User: The target is a multi-sensor hybrid histidine kinase from Burkholderiaceae, possibly just one domain of it.

Target sequence: MKTVLLVDDDPATIEAWTICMQEADCDVLCAYDGNAALALLAEHSVDIVVSDWMMPGLGGALLCQTMKNDNSLARIPFLMISGHPHPPAFVSYDGYLQKPVDMETLLSAVNRLCAAKTRPLY

Starting nanobody, numbered sequentially along the chain: QVQLVESGGGLVQPGGSLRLSCAASRSLLDFDEAGWYRQAPGKERESVASHFIEEITGYADSVKGRFTISRDNAKNTVYLQMNSLKPEDTAVYYCTTADQKEKKFSWGQGTQVTVSS

Expert: All structures and outcomes here are computed, and none has been confirmed by experiment.

User: In the first trial, is the predicted effect of the nanobody replacements Y59S and Q100F on affinity positive, negative, or null?

Expert: Positive, so both are carried into the running best. In CDR3, Q100 hydrogen bonds to the backbone of target M55 and G57, whereas F100 lies against target M54 and M55. Position 59, in CDR2, only grazes target F90 before and after. An aromatic ring plausibly suits the methionines, though neither replacement is tested alone.

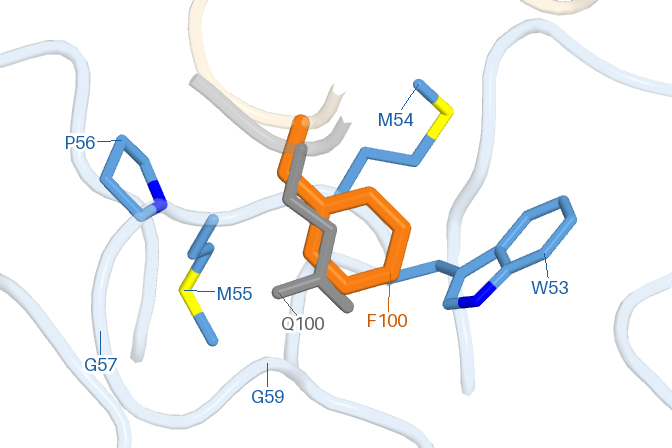
Q100F near target M54, M55 and G57, with the old side chain gray, the new one orange and target residues blue. These views use one predicted model apiece and draw its polar contacts as dashes; only those that persist from model to model count as bonds in the text.

User: Claim: the G58D, F100I variant and the running best are predicted to bind about equally. True or false?

Expert: False; the variant is predicted to bind far worse, and cannot be placed reliably on the target. Isoleucine may be a poor substitute for the flat ring against target M54 and M55. Aspartate also adds charge where the binder's G58 skims target F90, so either could be responsible.

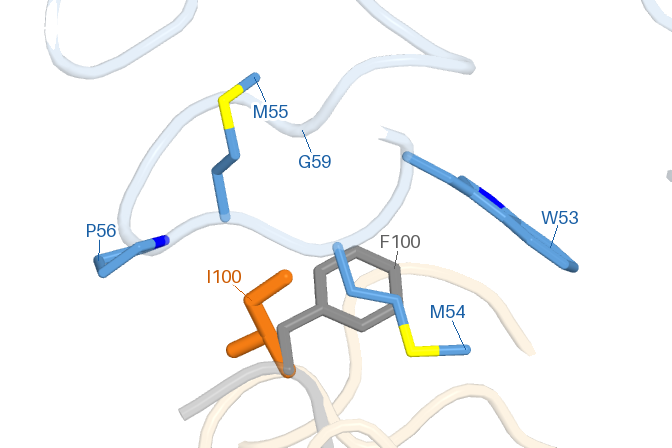
F100I beside target M54, M55 and P56.

User: Predicted gain, loss or no change from A98V with K103S?

Expert: A large loss, with no dependable model of the complex. In CDR3, A98 scarcely reaches target M54, but K103 forms salt bridges with target D9 and D52 and a hydrogen bond to the M54 backbone. Serine lacks both the charge and the reach, making it the likelier cause.

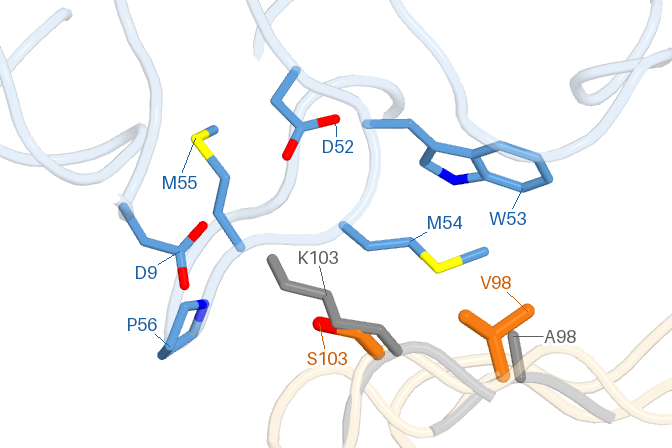
K103S and A98V near target D9, D52 and M54.

User: Should I expect S59L with F100V to leave binding intact, or change it?

Expert: Expect a change, much for the worse, with the binding position left uncertain. The binder's S59 has only a glancing contact with target F90, while F100 rests on the target's methionines. Valine, like isoleucine, may cover too little of that surface, although S59L could contribute.

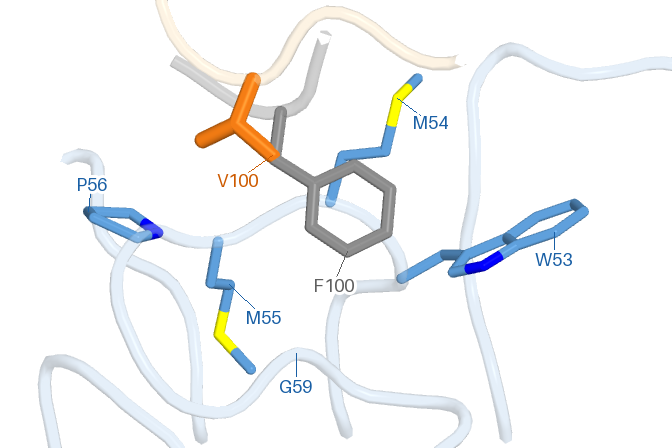
F100V beside target M54, M55 and P56.

User: Answer with up, down, or flat: how does the A98R, F100Q variant affect predicted binding?

Expert: Sharply down, and no trustworthy arrangement emerges. Glutamine gives up the ring against target M54 and M55, but it is also the starting residue at binder position 100. That casts suspicion on the bulky, charged arginine as well, since it replaces a small alanine at the edge of target M54.

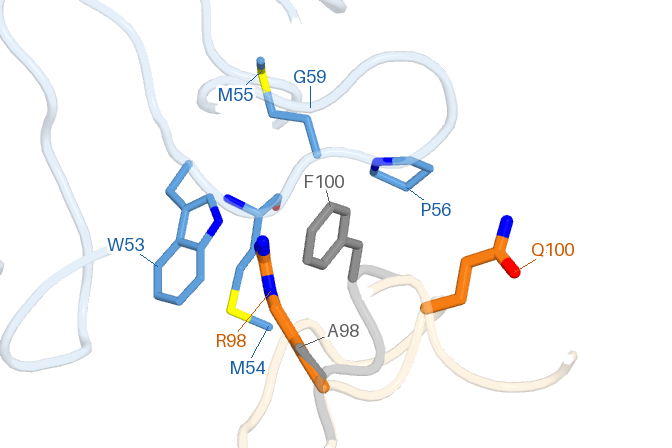
F100Q and A98R near target M54 and M55, with the variant laid onto the earlier design's pose.

User: Is predicted binding preserved, improved, or reduced following S50A and K103S?

Expert: Greatly reduced, with no settled placement on the target. In CDR2, S50 sits against target P88 and F90, and alanine removes only its hydroxyl. K103S again takes away the charge that pairs with target D9 and D52, and its presence in both large losses points toward the lysine.

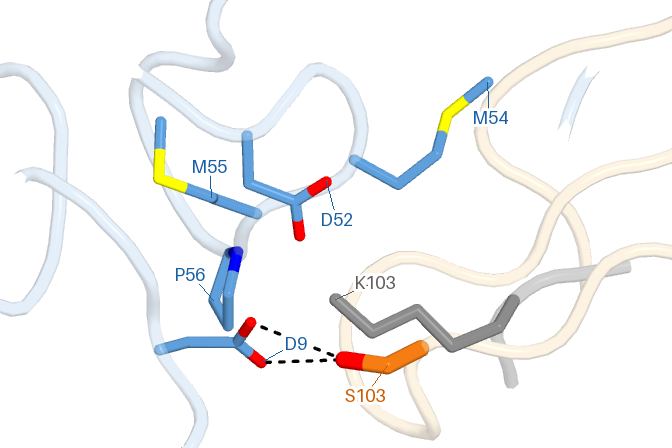
K103S near target D9, D52 and M54.

User: Is the modelled effect of F52R with K103L positive, negative, or null?

Expert: Strongly negative, and the complex is too uncertain to read new contacts from. The binder's F52, in CDR2, nestles against target A61, L62 and F90. Arginine would bring charge to that nonpolar patch, while leucine would remove the partner of the target's aspartates. Both look like mismatches.

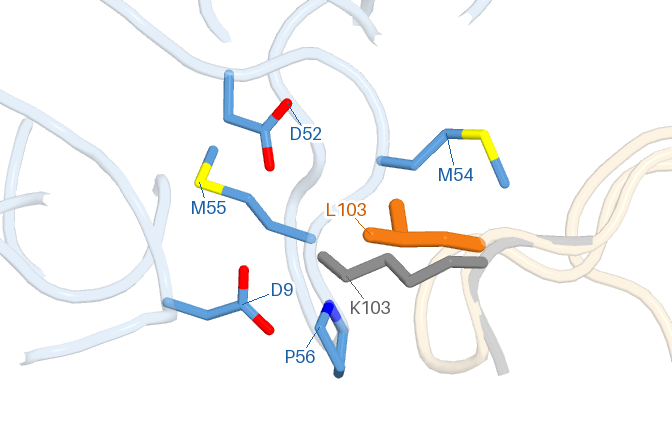
K103L near target D9, D52 and M54, with the variant laid onto the earlier design's pose.

User: Claim: the E33K, S50M variant has about the same predicted affinity as the running best. True or false?

Expert: False; it is predicted to bind far worse and finds no convincing position. E33K reverses a CDR1 charge at the fringe of target W53 and P88. S50M puts a long side chain where serine already meets target P88 and F90. Crowding is plausible, but the two effects cannot be separated.

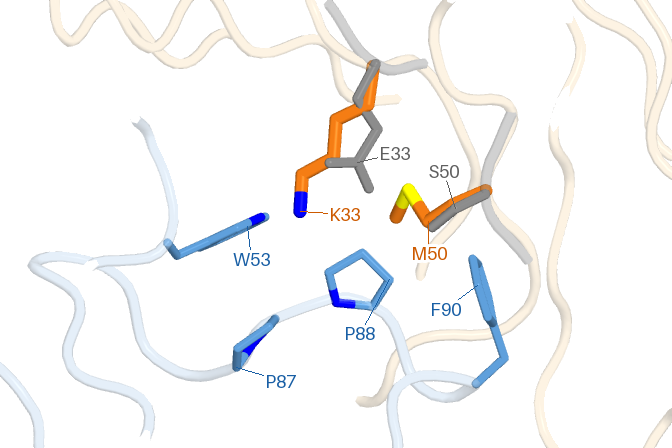
E33K and S50M near target W53, P88 and F90, with the variant laid onto the earlier design's pose.

User: Gain, loss or no change in computed affinity from E33V with F52L?

Expert: A loss. The binder's L52 keeps target L62 and F90 but no longer reaches A61, and V33 brushes target W53 without touching P88. Elsewhere, binder S47 loses target P88, while F100 picks up target W53. Leucine may fill the nonpolar patch less fully than phenylalanine, though E33V may share the cost.

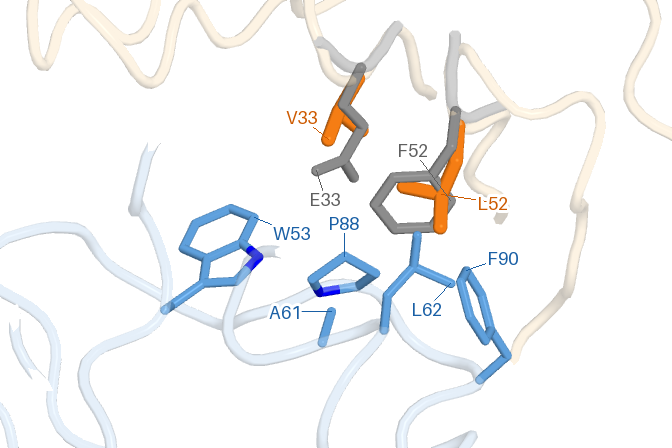
F52L and E33V near target W53, A61, L62, P88 and F90.

User: Should I expect K101R to leave binding intact, or change it?

Expert: Expect it to stay about intact, and the running best keeps its lysine. Either side chain at this CDR3 position makes only passing contact with target P56, so exchanging one long, positive residue for another probably alters little.

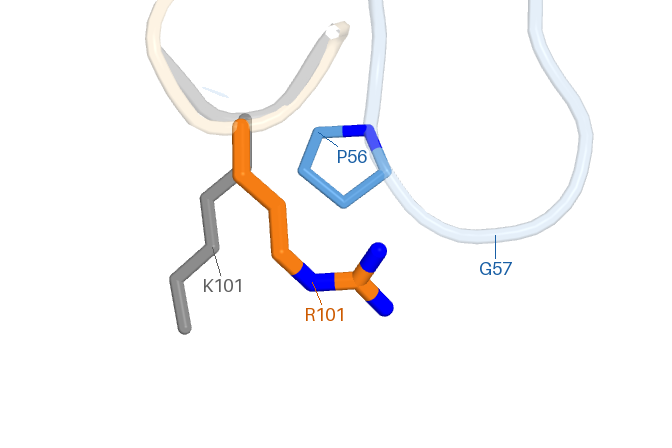
K101R beside target P56 and G57.

User: Up, down, or flat: what do F100E and K103N do to predicted binding?

Expert: Far down, with no reliable fit to the target. Glutamate replaces the ring on target M54 and M55 with a negative charge, and asparagine cannot form salt bridges with target D9 and D52. CDR3 thus becomes more negative near an acidic spot, which probably hurts.

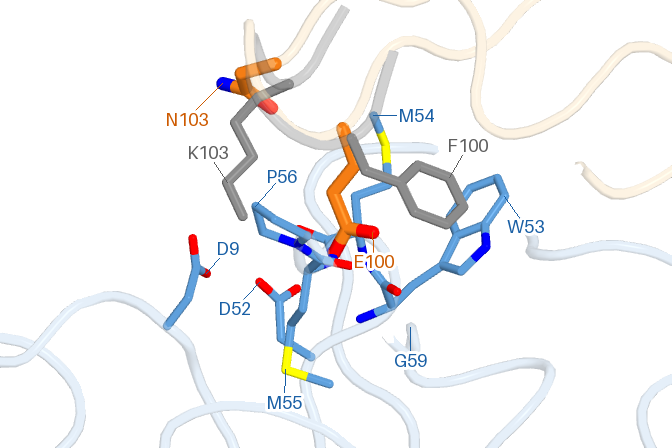
F100E and K103N near target D9, D52, M54 and M55, with the variant laid onto the earlier design's pose.

User: Is modelled binding preserved, improved, or reduced following G58D and S59G?

Expert: Reduced, and the binder's placement is doubtful. Both original residues only skim target F90, so their contacts do not explain it. G58D has now appeared in two weaker variants, and the binder's backbone may prefer glycine there, but that replacement is never isolated.

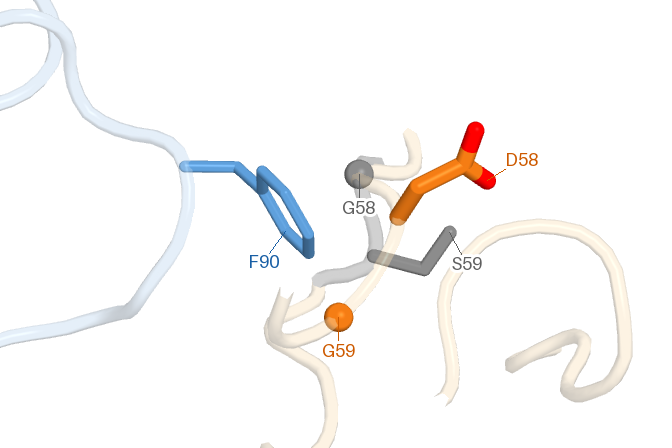
G58D and S59G near target F90.

User: Is the predicted effect of F52W on affinity positive, negative, or null?

Expert: Strongly positive, and it joins the running best. The binder's W52 retains target A61, L62 and F90 and extends to Q65 and V91. Binder E33 now lies against target W53 and hydrogen bonds to it, while binder S47 trades its side-on contact with target A89 for a hydrogen bond to the F90 backbone. The broader ring appears to fill the patch between these helices and help seat the rest of the interface.

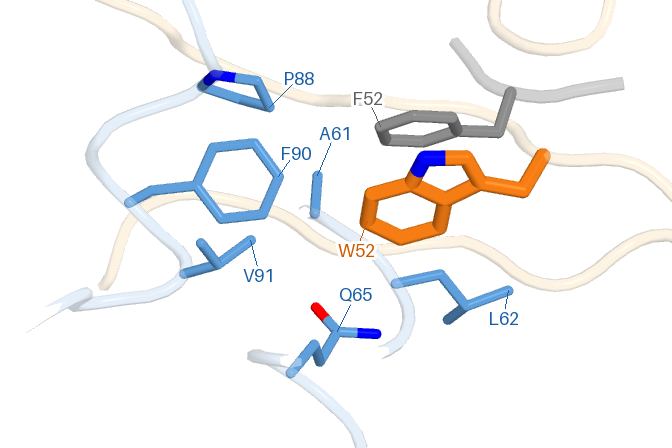
F52W among target A61, L62, Q65, F90 and V91.

User: Claim: the F100Y variant and the running best are expected to bind about equally. True or false?

Expert: False; the variant is expected to bind far worse. The binder's F100 now covers target M54, M55, P56 and G59, but tyrosine keeps only the methionines. Binder E33 also stops resting on target W53, W52 loses target V91, and S47 loses its hydrogen bond to target F90. The added hydroxyl seems not to fit, perhaps nudging the whole binder aside.

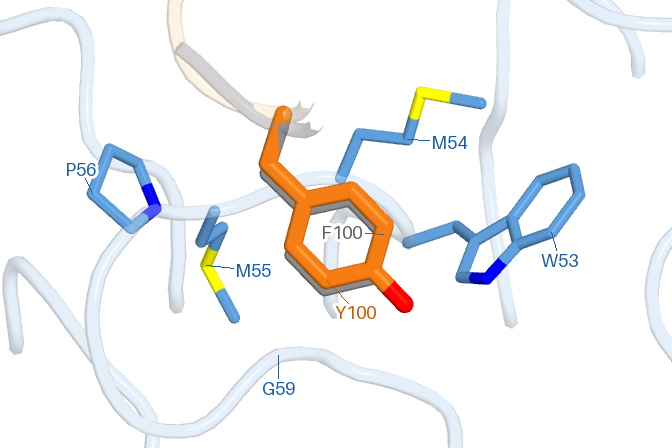
F100Y beside target M54, M55, P56 and G59.

User: Predicted gain, loss or no change from K103L alone?

Expert: A large loss, leaving no credible docked arrangement. K103 pairs with target D9 and D52 and hydrogen bonds to the M54 backbone, while its own backbone bonds to target H84. Leucine's side chain offers neither charge nor hydrogen bonds. This trial isolates the position and supports the earlier suspicion that the lysine is an anchor.

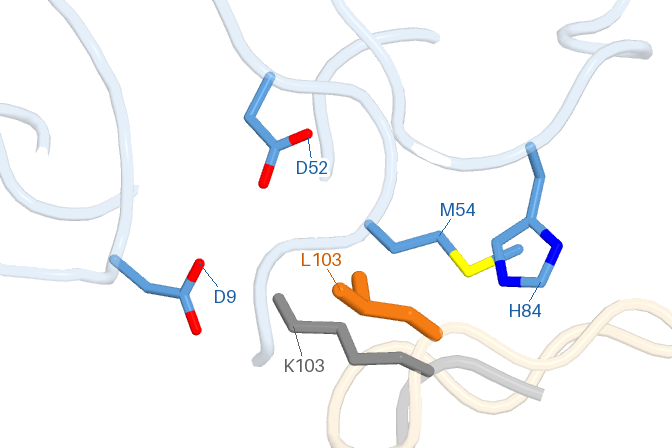
K103L near target D9, D52, M54 and H84, with the variant laid onto the earlier design's pose.

User: Should I expect A34L with E55G to leave binding intact, or change it?

Expert: Expect a change for the better, and both enter the running best. Neither position, in CDR1 and CDR2 respectively, touches the target consistently before or after. Binder E54 gains contact with target L62, and K103 loses its salt bridge to target D52. The loops may settle differently, but the contacts do not clearly explain the gain or say which replacement provides it.

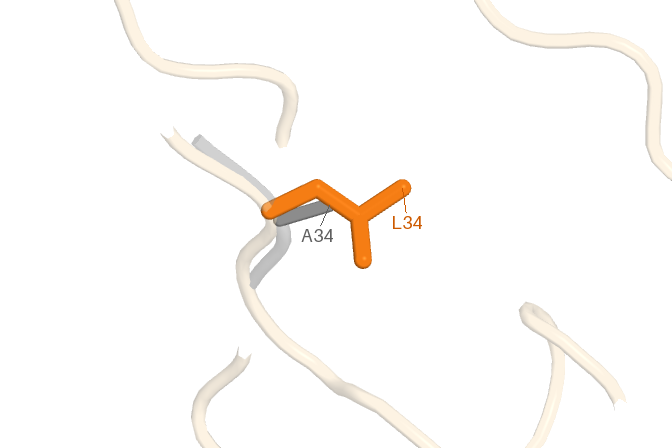
A34L, with no target residue close enough to be drawn.

User: Up, down, or flat: how does T57I affect computed binding?

Expert: Down. In CDR2, T57 hydrogen bonds through its backbone to target Q65, whereas I57 hardly meets that residue. Because the bond uses the backbone, the larger, nonpolar side chain probably acts by shifting the loop. Binder K103 regains its salt bridge to target D52, which does not make up the difference.

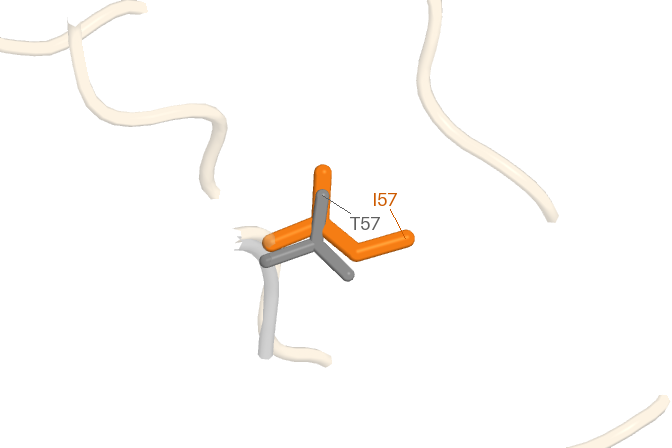
T57I, with no target residue close enough to be drawn.

User: Is predicted binding preserved, improved, or reduced following W52L and T57Y?

Expert: Greatly reduced. The binder's L52 touches target A61, L62, P88 and F90 but misses Q65 and V91. Y57 loses the hydrogen bond to target Q65 and merely grazes F90. Binder S47 slips from target F90 toward A89, and E33 loses target P88. A few contacts appear, including binder S50 with target P88, but both replacements plausibly loosen the hold around Q65.

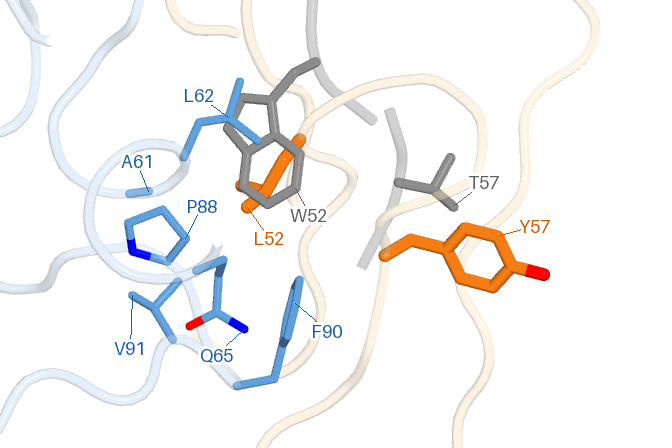
W52L and T57Y near target L62, Q65, P88, F90 and V91.

User: Is the modelled effect of W52Q positive, negative, or null?

Expert: Strongly negative. Of the tryptophan's target partners, glutamine keeps only L62. Binder S47 again leaves target F90 for A89, and binder E54 loses target L62. The salt bridge from K103 to target D52 returns, again without a rescue. A smaller, polar side chain seems unable to cover this largely nonpolar patch.

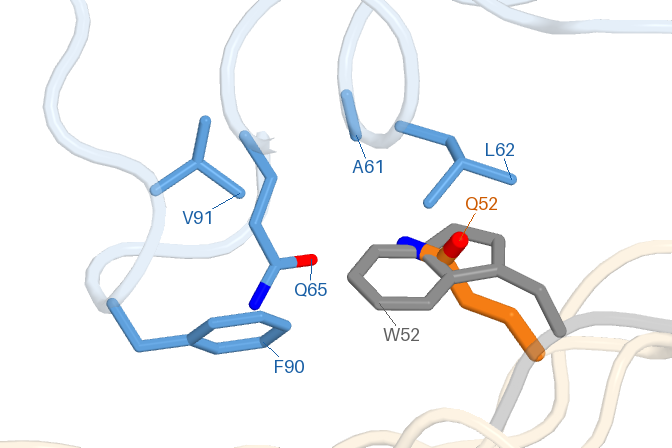
W52Q among target A61, L62, Q65, F90 and V91.

User: Which design is best overall?

Expert: The one carrying A34L, F52W, E55G, Y59S and Q100F. It is predicted to bind far better than the start, and its interface is modelled with confidence.

Final sequence: QVQLVESGGGLVQPGGSLRLSCAASRSLLDFDELGWYRQAPGKERESVASHWIEGITGSADSVKGRFTISRDNAKNTVYLQMNSLKPEDTAVYYCTTADFKEKKFSWGQGTQVTVSS

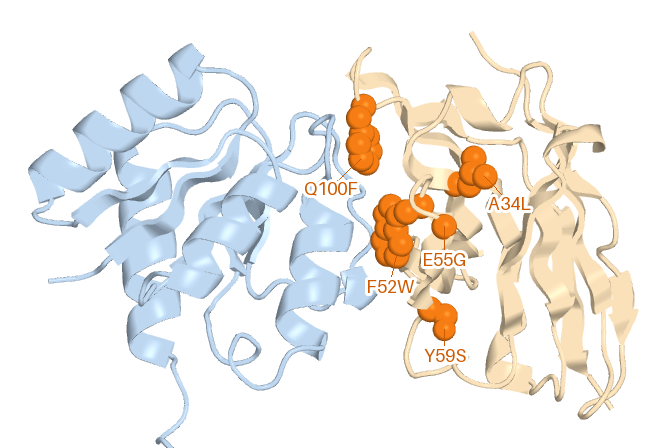
The whole final complex, with the target pale blue, the binder pale orange and side chains that differ from the start as orange spheres.

User: What does this target want from a binder?

Expert: The predictions favor three main anchors. Binder position 52 needs a broad aromatic side chain, with tryptophan the best tried, against target A61, L62, Q65, F90 and V91. Position 100 does best with phenylalanine, over target M54, M55, P56 and G59. Position 103 needs lysine's positive charge and reach, pairing with target D9 and bonding to the M54 backbone. Its additional bridge to target D52 appears dispensable.

Around these, the predictions favor keeping binder T57 for its backbone bond to target Q65. The best design also holds binder E33 against target W53, and S47 and S50 against target F90. Binder F105 meets target W53, M54 and H84, and the framework's Y37 and W107 meet target H86, although those residues and S47 are never varied. Binder position 101 accepts lysine or arginine.

The predictions argue against smaller or polar residues at binder position 52, even an added hydroxyl at 100, a neutral residue at 103, and bulkier side chains at 57. Aliphatic or charged residues at 100, aspartate at 58 and larger residues at 50 or 98 also look unfavorable, with less certainty because they appear only alongside other replacements.